A nanobody against an alphaproteobacterial GAF domain

The surface this nanobody covers is formed largely by a long loop of its target, a GAF domain-containing protein from Alphaproteobacteria. Neighbouring strands, a second loop and parts of nearby helices complete the site, which mixes aromatic and aliphatic side chains with charged groups and exposed backbone. All structures and binding outcomes here are computed predictions, with no experimental measurement behind them.

Target sequence: MNDRLDPLAPIAETLARDARPEAAFAAVEGALQTLLGHRLFTVLLCRPSDEVERAYSSDPANYPLGGRKRFASTPWGELVLKRRQPFLGPDRAALRWAYADHALIESLGLGSAMNVCVEHGGDLLAVLALLHEEGHFHDPRQVATVRAVTPFLIPALHALRG

Starting nanobody sequence: QVQLVESGGGSVQAGGSLRLSCAASGSTISDNDMGWFRQAPGKEREGVAALGGFFFSVYYADSVKGRFTVSLDNAKNTVYLQMNSLKPEDTALYYCAAREGSSGDYTPGSGYYYWGQGTQVTVSA

A model of the two together, with the target as the first chain:
């Protein structure tokens, strides 16, 4: 038997006790910290108006909440926002392709990243971002781990989406 | 035409805190890159922080990292600069500035062309 706590059990406990969207995001962040490790975790809410807004950030000083932007018409936006495919960037070159703020990312000591969509009923509700040092995120199985916890966020995302 | 109005300046002793506000009108803050700049007497104006790019992230000058924090309120169309652990070296006239936003480089530098009138921050030893 696994004597370590199941990293997913705290998410379920939190969702049962606390209806605030922030609590769900924090619980999922905590579980993903145990399962994969990360140095930055954010949630971009995707509104029906084709706008994104950051709903959660583990580093609000550099990645504050709010700020509504229209969907990007960049190659990253096509991949993630329109095609709903994960992004997995194992190094700084991949992040420079994906993220206009790559200089900030590098200054924070970060160099690998993933983006994972949260979907429900055919709708894109949000995009998760996880970042870490170069080489940390590199394996599609890490993406699968993140995808497995995304359903826990659906109630919180619907509550914020309006 | 974007108009910017700063407020929240004042005098404080070293170690204290102040929060500056930049209320925007004529455009939404989300459509712009927003920057905080400062100019001390006898010195060139310098960039302090900027909020922008597609991911709407914040770049900080090394001299203020860890002490200053940018935040925003979409409903009030306002950007804030929370200044903690203030030092006499932070004494300056603080400006909010804006330019049309893009997915490109938004670090505080050239290309900001809407400016507020400034708000004075004075930090005494």
């Amino acid at each position: 038997m696994n004597d370590r706590l199941d990293p997913l059990a705290p998410i379920a406990e939190t969702l049962a006790r606390d209806a605030r969207p922030e609590a769900a995001f924090a619980a999922v962040e905590g579980a993903l910290q145990t399962l994969l490790g990360h140095r930055l975790f954010t949630v971009l809410l995707c509104r029906p108006s084709d706008e994104v807004e950051r709903a959660y950030s583990s580093d609000p000083a550099n990645y504050p909440l709010g700020g509504r932007k229209r969907f990007a018409s960049t190659p990253w936006g096509e991949l993630v926002l329109k095609r709903r495919q994960p992004f997995l960037g194992p190094d700084r070159a991949a992040l420079r392709w994906a993220y206009a703020d790559h200089a900030l990312i590098e200054s924070l000591g970060l160099g690998s990243a993933m983006n994972v969509c949260v979907e429900h009923g055919g709708d894109l509700l949000a995009v998760l971002a996880l970042l870490h040092e170069e080489g940390h995120f590199h394996d599609p199985r890490q993406v699968a781990t993140v995808r497995a916890v995304t359903p826990f966020l659906i109630p919180a995302l619907h509550a914020l989406r309006g | 035409q974007v108009q910017l109005v700063e407020s929240g300046g004042g005098s404080v002793q070293a170690g204290g805190s102040l929060r500056l506000s930049c209320a925007a009108s004529g455009s939404t803050i989300s459509d712009n890159d927003m920057g905080w700049f400062r100019q001390a007497p006898g010195k060139e104006r310098e960039g302090v922080a900027a909020l922008g790019g597609f991911f709407f992230s914040v770049y900080y000058a090394d001299s203020v990292k860890g002490r200053f924090t940018v935040s925003l309120d979409n409903a009030k169309n306002t950007v804030y600069l929370q200044m903690n652990s203030l030092k006499p070296e932070d004494t300056a006239l603080y400006y909010c500035a804006a330019r049309e936003g893009s997915s490109g480089d938004y670090t505080p530098g050239s290309g900001y062309y809407y400016w507020g009138q400034g708000t004075q921050v004075t930090v005494s030893a």

Residues are numbered sequentially along each chain, without an antibody numbering scheme. The starting binder makes most of its contacts through CDR2. Its Phe54, Phe55 and Phe56 lie against the target, Ser57 hydrogen bonds to target Asp101, and Val58 pairs backbone to backbone with target Asn62. Ser30 in CDR1 meets target Arg68 and Lys69, while binder framework residues Tyr60, Thr69 and Leu72 cover target Ala61 and Pro64. Each variant is built on and compared with the reference, meaning the best design so far, which is initially the starting sequence.

Y106F, in CDR3, leaves predicted affinity about the same. Binder Tyr106 only grazes target Asp101 and Leu104, and the phenylalanine makes no lasting contact. Binder Phe54 also loses touch with target Lys69. The tyrosine hydroxyl appears to contribute little in this setting, and the reference is unchanged.

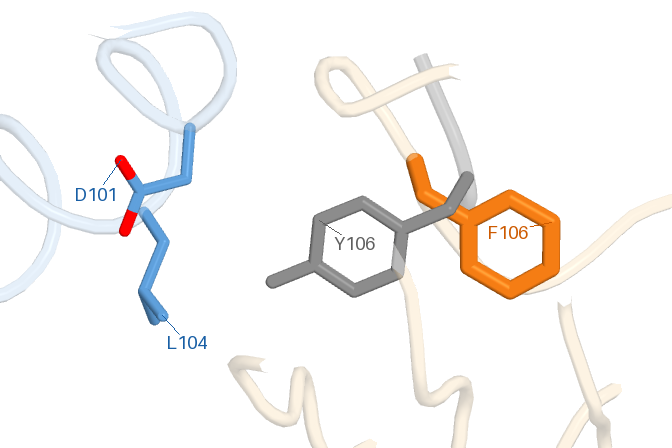
Y106F near target Asp101 and Leu104, with the old side chain in gray, the new one in orange and target residues in blue. Dashes in these pictures mark polar contacts in a single prediction; the text goes by what most predictions agree on, which may be fewer bonds.

G53D, in CDR2, ranks worse than the reference. Binder Gly53 sits just within reach of target Lys69, so an acid might seem a natural partner, but the variant cannot be placed reliably on the target. Glycine tolerates tight spaces and unusual backbone angles, and either property could matter just ahead of the phenylalanines. Gly53 stays.

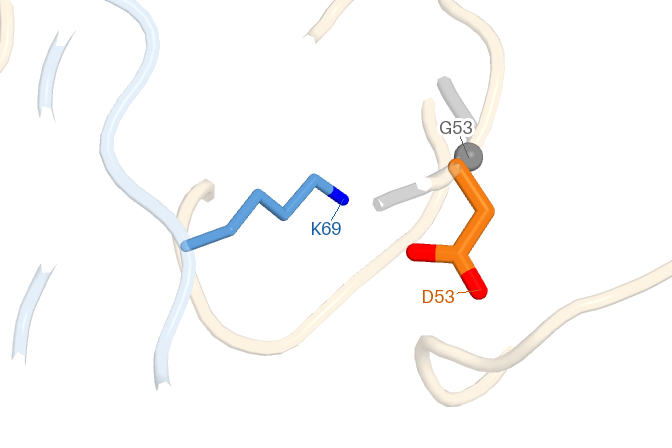
Close-up of G53D with target Lys69.

S30N/Y59I is expected to be a much stronger binder. In CDR1, Asn30 keeps the serine's hydrogen bond to the backbone of target Arg68, its packing against that residue and its backbone hydrogen bond to Lys69, and it adds contact with Gly67. A slightly longer polar side chain plausibly suits this exposed stretch of main chain. At position 59 in CDR2, neither tyrosine nor isoleucine touches the target consistently. The gain cannot be assigned to either substitution alone, and both enter the new reference.

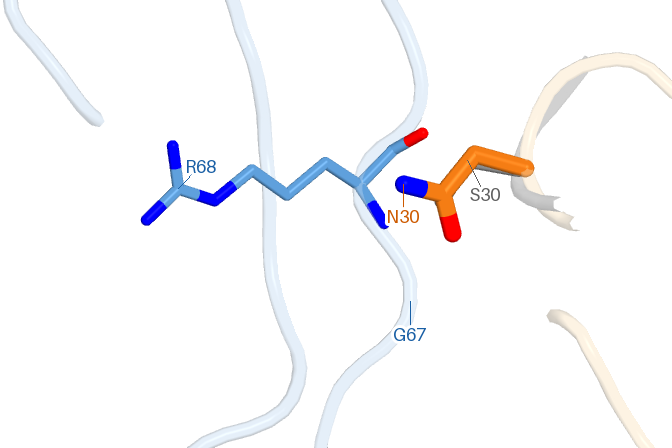
Close-up of S30N with target Gly67 and Arg68.

With N30Y/S57P, predicted affinity decreases sharply. In the reference, binder Asn30 bonds to the target loop, while Ser57 lies against target Tyr63 and hydrogen bonds to Asp101. Tyrosine is much bulkier than asparagine, and proline has no hydrogen bond donor, so both sites could suffer. No trustworthy model of the complex emerges to show which is responsible, and the pair is dropped.

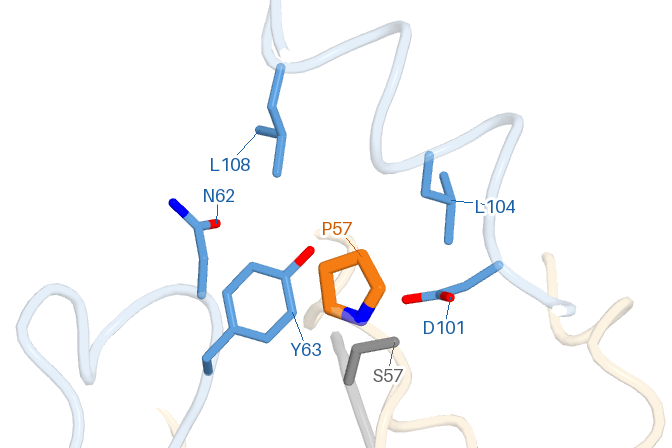
Close-up of S57P with target Asn62, Tyr63, Asp101, Leu104 and Leu108.

F54R, in CDR2, is predicted to destabilize the complex severely. Binder Phe54 nestles among target Val52, Lys69, Phe71, Ala72 and Trp76, whereas arginine retains only Phe71. Binder Phe55 also reaches Phe71, but the hydrogen bonds from binder Ser57 to target Asp101 and from binder Asn74 to the backbone of target Gly67 disappear. A flexible cation is probably a poor fit for a largely nonpolar pocket bordered by a lysine. Phe54 is retained.

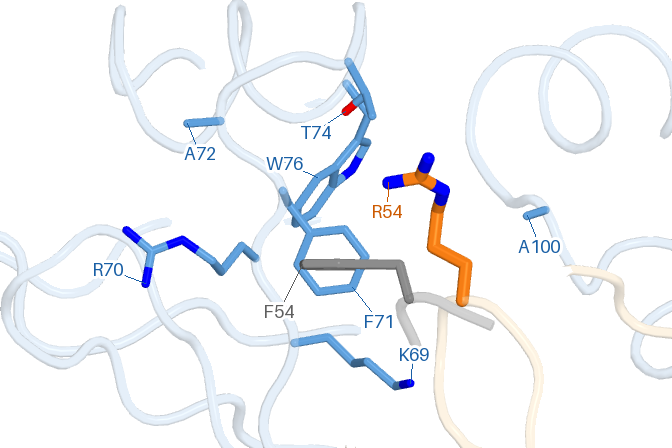
Close-up of F54R with target residues including Lys69, Phe71, Ala72 and Trp76.

D105Y, in CDR3, underperforms in silico by a wide margin. Binder Asp105 only brushes target Ala100, and the tyrosine finds no regular partner, so the local contacts explain little. The larger changes are elsewhere: binder Phe54 leaves target Val52 and Lys69 and picks up Ala100, and binder Asn30 loses its backbone bond to Lys69. New contacts from binder Phe55 to target Phe71 and binder Asn74 to target Gly66 apparently fail to compensate. The aspartate stays, perhaps serving to support the pose indirectly.

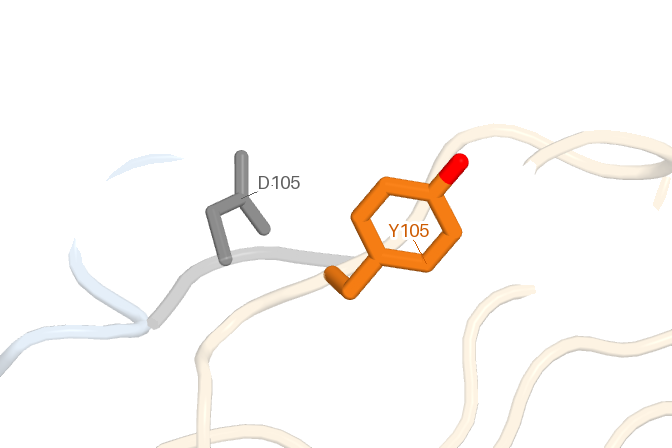
Close-up of D105Y, with the old binder laid onto the new pose and no target residue near enough to draw.

S57P on its own ranks far worse. Proline rests against target Asn62, Tyr63 and Leu108, but cannot reproduce the serine's hydrogen bond to Asp101. Binder Phe55 loses target Trp76, and binder Phe56 trades Gly67 for Asp101. Binder Asn30 and Asn74 now bond to the backbone of target Gly66, with Asn30 giving up its backbone bond to Lys69. The missing hydroxyl and a constrained backbone likely unsettle CDR2 together. Proline is rejected, and it could account for much of the earlier N30Y/S57P result.

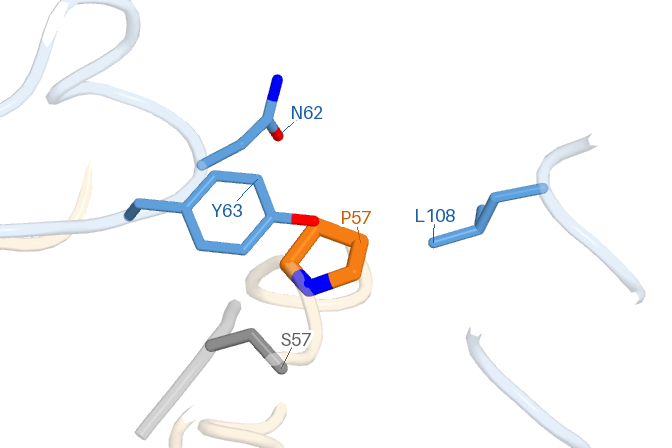
Close-up of S57P with target Asn62, Tyr63 and Leu108, the old binder laid onto the new pose.

L51K/S103G is expected to be a weaker binder. In CDR2, Leu51 lightly touches target Pro64, a contact that lysine does not maintain. In CDR3, Ser103 has no consistent partner, and glycine merely skims target Lys69 and Ala100. Binder Phe56 gains target Arg68, but Phe54 again loses Val52 and Lys69, and Asn30 loses its backbone bond to Lys69. Either the added charge or the added flexibility might be the cause, and neither substitution is kept.

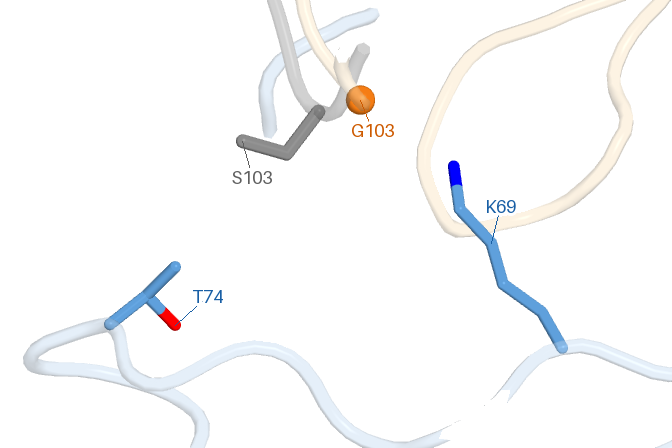
Close-up of S103G with target Lys69 and Thr74.

G53E lowers predicted affinity substantially. Where glycine only approaches target Lys69, glutamate forms a salt bridge with it. Yet that lysine loses its backbone bond to binder Asn30 and its contact with binder Phe54, which also leaves Val52 and shifts toward target Tyr99, Ala100 and Asp101. An attractive charge pair thus seems to cost more than it returns. Together with G53D, this suggests that position 53 accommodates an acidic side chain poorly, and the glycine remains.

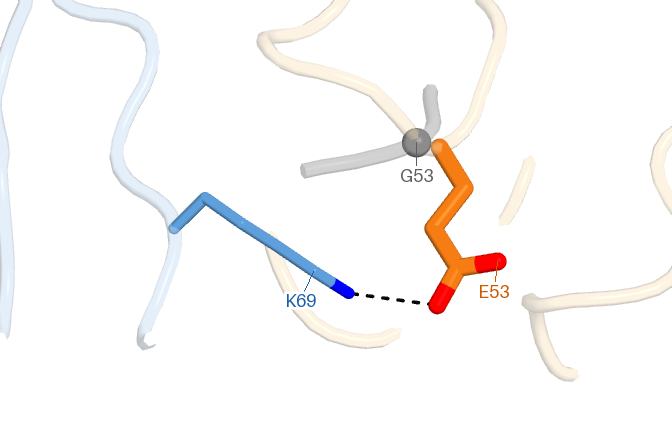
Close-up of G53E with target Lys69.

S103D is predicted to stabilize the complex. The CDR3 serine makes no persistent contact, while aspartate reaches target Ala72, at the edge of the pocket holding binder Phe54. The likely benefit is an extension of the interface that leaves its centre undisturbed, and a carboxylate is well suited to the polar backbone of a loop. This variant becomes the reference.

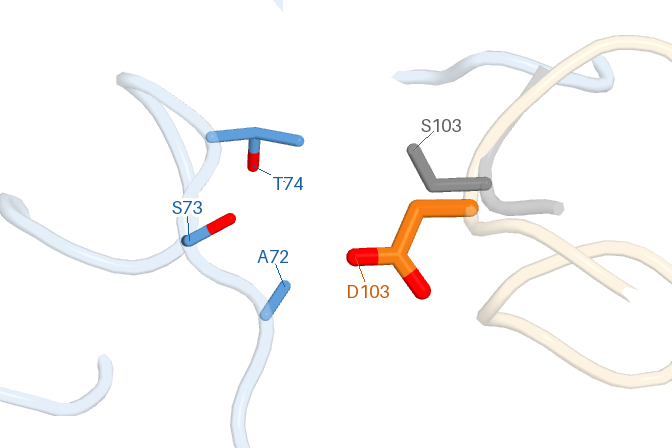
Close-up of S103D with target Ala72, Ser73 and Thr74.

F54I underperforms the new reference in silico. Isoleucine keeps target Phe71 and adds Ala100, but loses the phenylalanine's contacts with Val52, Lys69, Ala72 and Trp76. Binder Leu51 settles against target Pro64, while the bond from binder Ser57 to target Asp101 breaks. Hydrophobicity alone appears insufficient, since a short branched side chain cannot fill the space of a flat ring. The substitution is discarded.

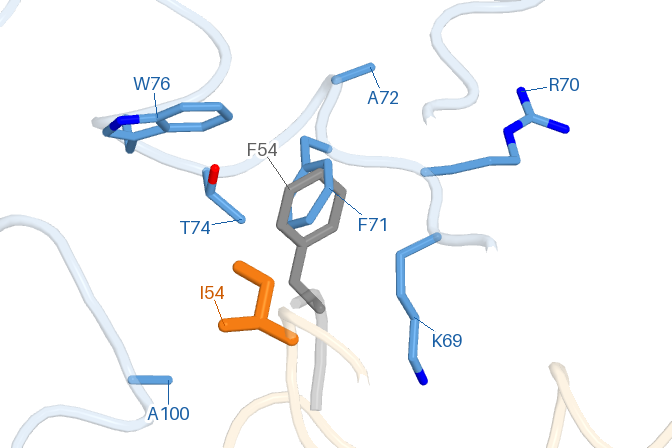
Close-up of F54I with target residues including Lys69, Phe71, Ala72, Trp76 and Ala100.

For F56G, in CDR2, the result is a large decrease in predicted affinity. Binder Phe56 covers target Gly67 and Lys69, whereas glycine makes only faint contact with Arg54 and Pro64. Binder Phe54 slides from target Val52 and Lys69 toward Tyr99 and Asp101, binder Phe55 takes up Val52, and binder Asn30 loses its backbone bond to Lys69. The ring probably both buries the target loop and holds its own neighbours in place, so Phe56 stays.

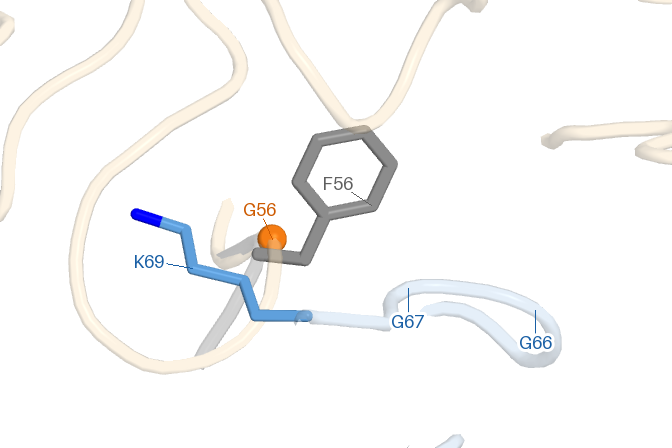
Close-up of F56G with target Gly66, Gly67 and Lys69.

F54Y ranks worse than the reference. Tyrosine retains target Phe71 but exchanges Val52, Lys69, Ala72 and Trp76 for Tyr99 and Ala100. Binder Phe55 gains Phe71, while the Asn30 backbone bond to target Lys69 and the Ser57 bond to target Asp101 are lost. The pocket may lack room or a partner for the hydroxyl. With arginine and isoleucine also displaced, it seems to select for both the shape and the nonpolar character of phenylalanine, which is kept.

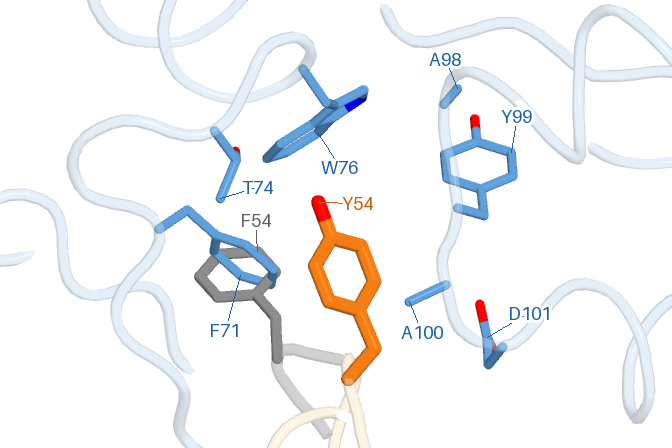
Close-up of F54Y with target residues including Phe71, Trp76, Tyr99 and Ala100.

S57N/V58W is expected to be a far weaker binder. These CDR2 substitutions replace the serine that bonds to target Asp101 and the valine that pairs with the backbone of Asn62 and lies against Pro64. Both new side chains are larger and could crowd this close approach, but the modelled complex is too uncertain to show it or to separate their effects. Neither is carried forward.

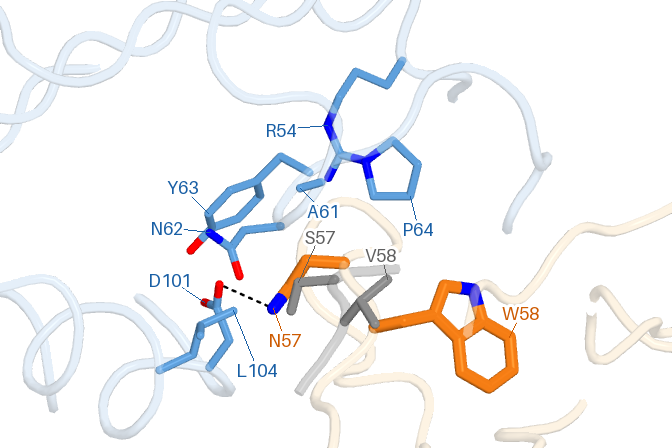
Close-up of S57N/V58W with target residues including Asn62, Tyr63, Pro64 and Asp101.

V58N is predicted to destabilize the complex greatly. Again there is no dependable binding geometry to inspect. Asparagine could in principle keep the backbone bond to target Asn62, but valine favors an extended backbone and offers a compact nonpolar surface to Pro64. Losing those qualities is a plausible explanation, and one that could also apply to tryptophan. Val58 remains.

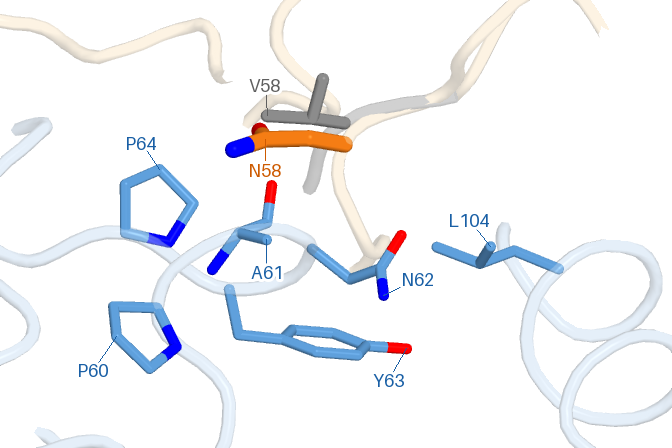
Close-up of V58N with target residues including Asn62 and Pro64, the variant laid onto the earlier design's pose.

N32Y, in CDR1, outperforms the reference in silico. Binder Asn32 makes no sustained contact, and tyrosine only just reaches target Lys69. So slight a contact does not explain the improvement, although the ring might help organize the binder's own loops. The substitution is adopted.

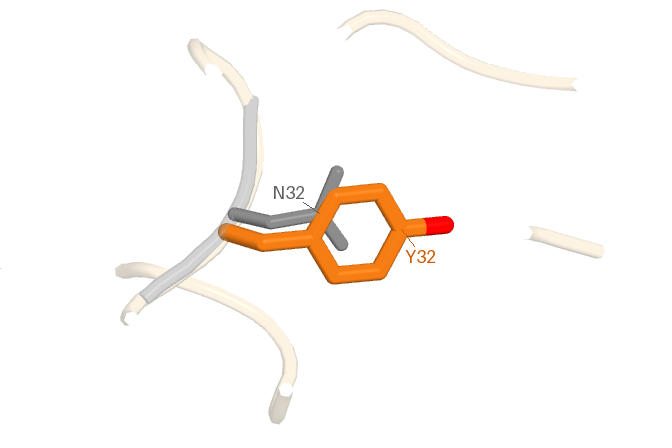
Close-up of N32Y, with no target residue near enough to draw.

The best design overall is therefore S30N/N32Y/Y59I/S103D, which ranks far better than the starting nanobody.

Final nanobody sequence: QVQLVESGGGSVQAGGSLRLSCAASGSTINDYDMGWFRQAPGKEREGVAALGGFFFSVIYADSVKGRFTVSLDNAKNTVYLQMNSLKPEDTALYYCAAREGSDGDYTPGSGYYYWGQGTQVTVSA

Its interface is predicted with confidence and preserves the central CDR2 contacts. Binder Ile59 now lies against target Leu104. CDR3 is also engaged: Asp103 hydrogen bonds to the backbone of target Ser73, Asp105 hydrogen bonds to target His102, and Tyr106 pairs backbone to backbone with target Ala100. These contacts describe the finished design and cannot be credited to any one substitution.

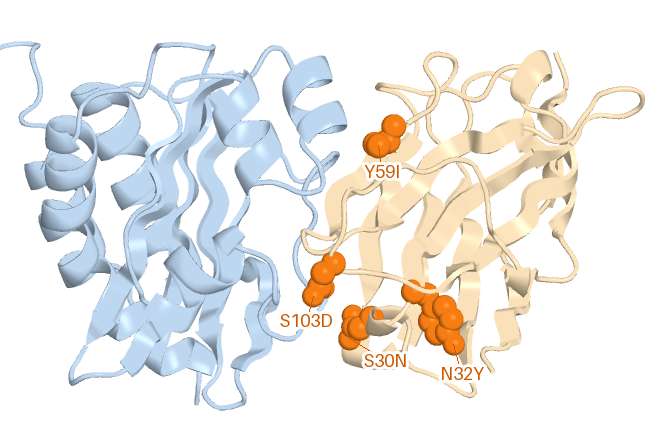
The whole final complex, with the target in pale blue, the binder in pale orange and side chains that differ from the start as orange spheres.

For this target, the predictions favor an intact aromatic core in CDR2. Position 54 calls for phenylalanine in the pocket formed by target Val52, Lys69, Phe71, Ala72 and Trp76, and position 56 for a ring over Gly67 and Lys69. Binder Phe55 contacts target Leu44, Trp76 and Tyr99, although no alternative is tested there. Around this core, the models prefer glycine at 53, a small hydrogen bond donor at 57 for target Asp101, and a compact nonpolar valine at 58 beside Asn62 and Pro64. The predicted gains come at the margins, from Asn30 together with Ile59, from Asp103 and from Tyr32, with Asp105 worth preserving.

The predictions argue against acids at 53, proline at 57, asparagine at 58, tyrosine at 105 and replacing Phe54 or stripping away the Phe56 ring. They also counsel against any new contact, even a salt bridge, that comes at the price of pulling binder Phe54 from its pocket and binder Asn30 from target Lys69.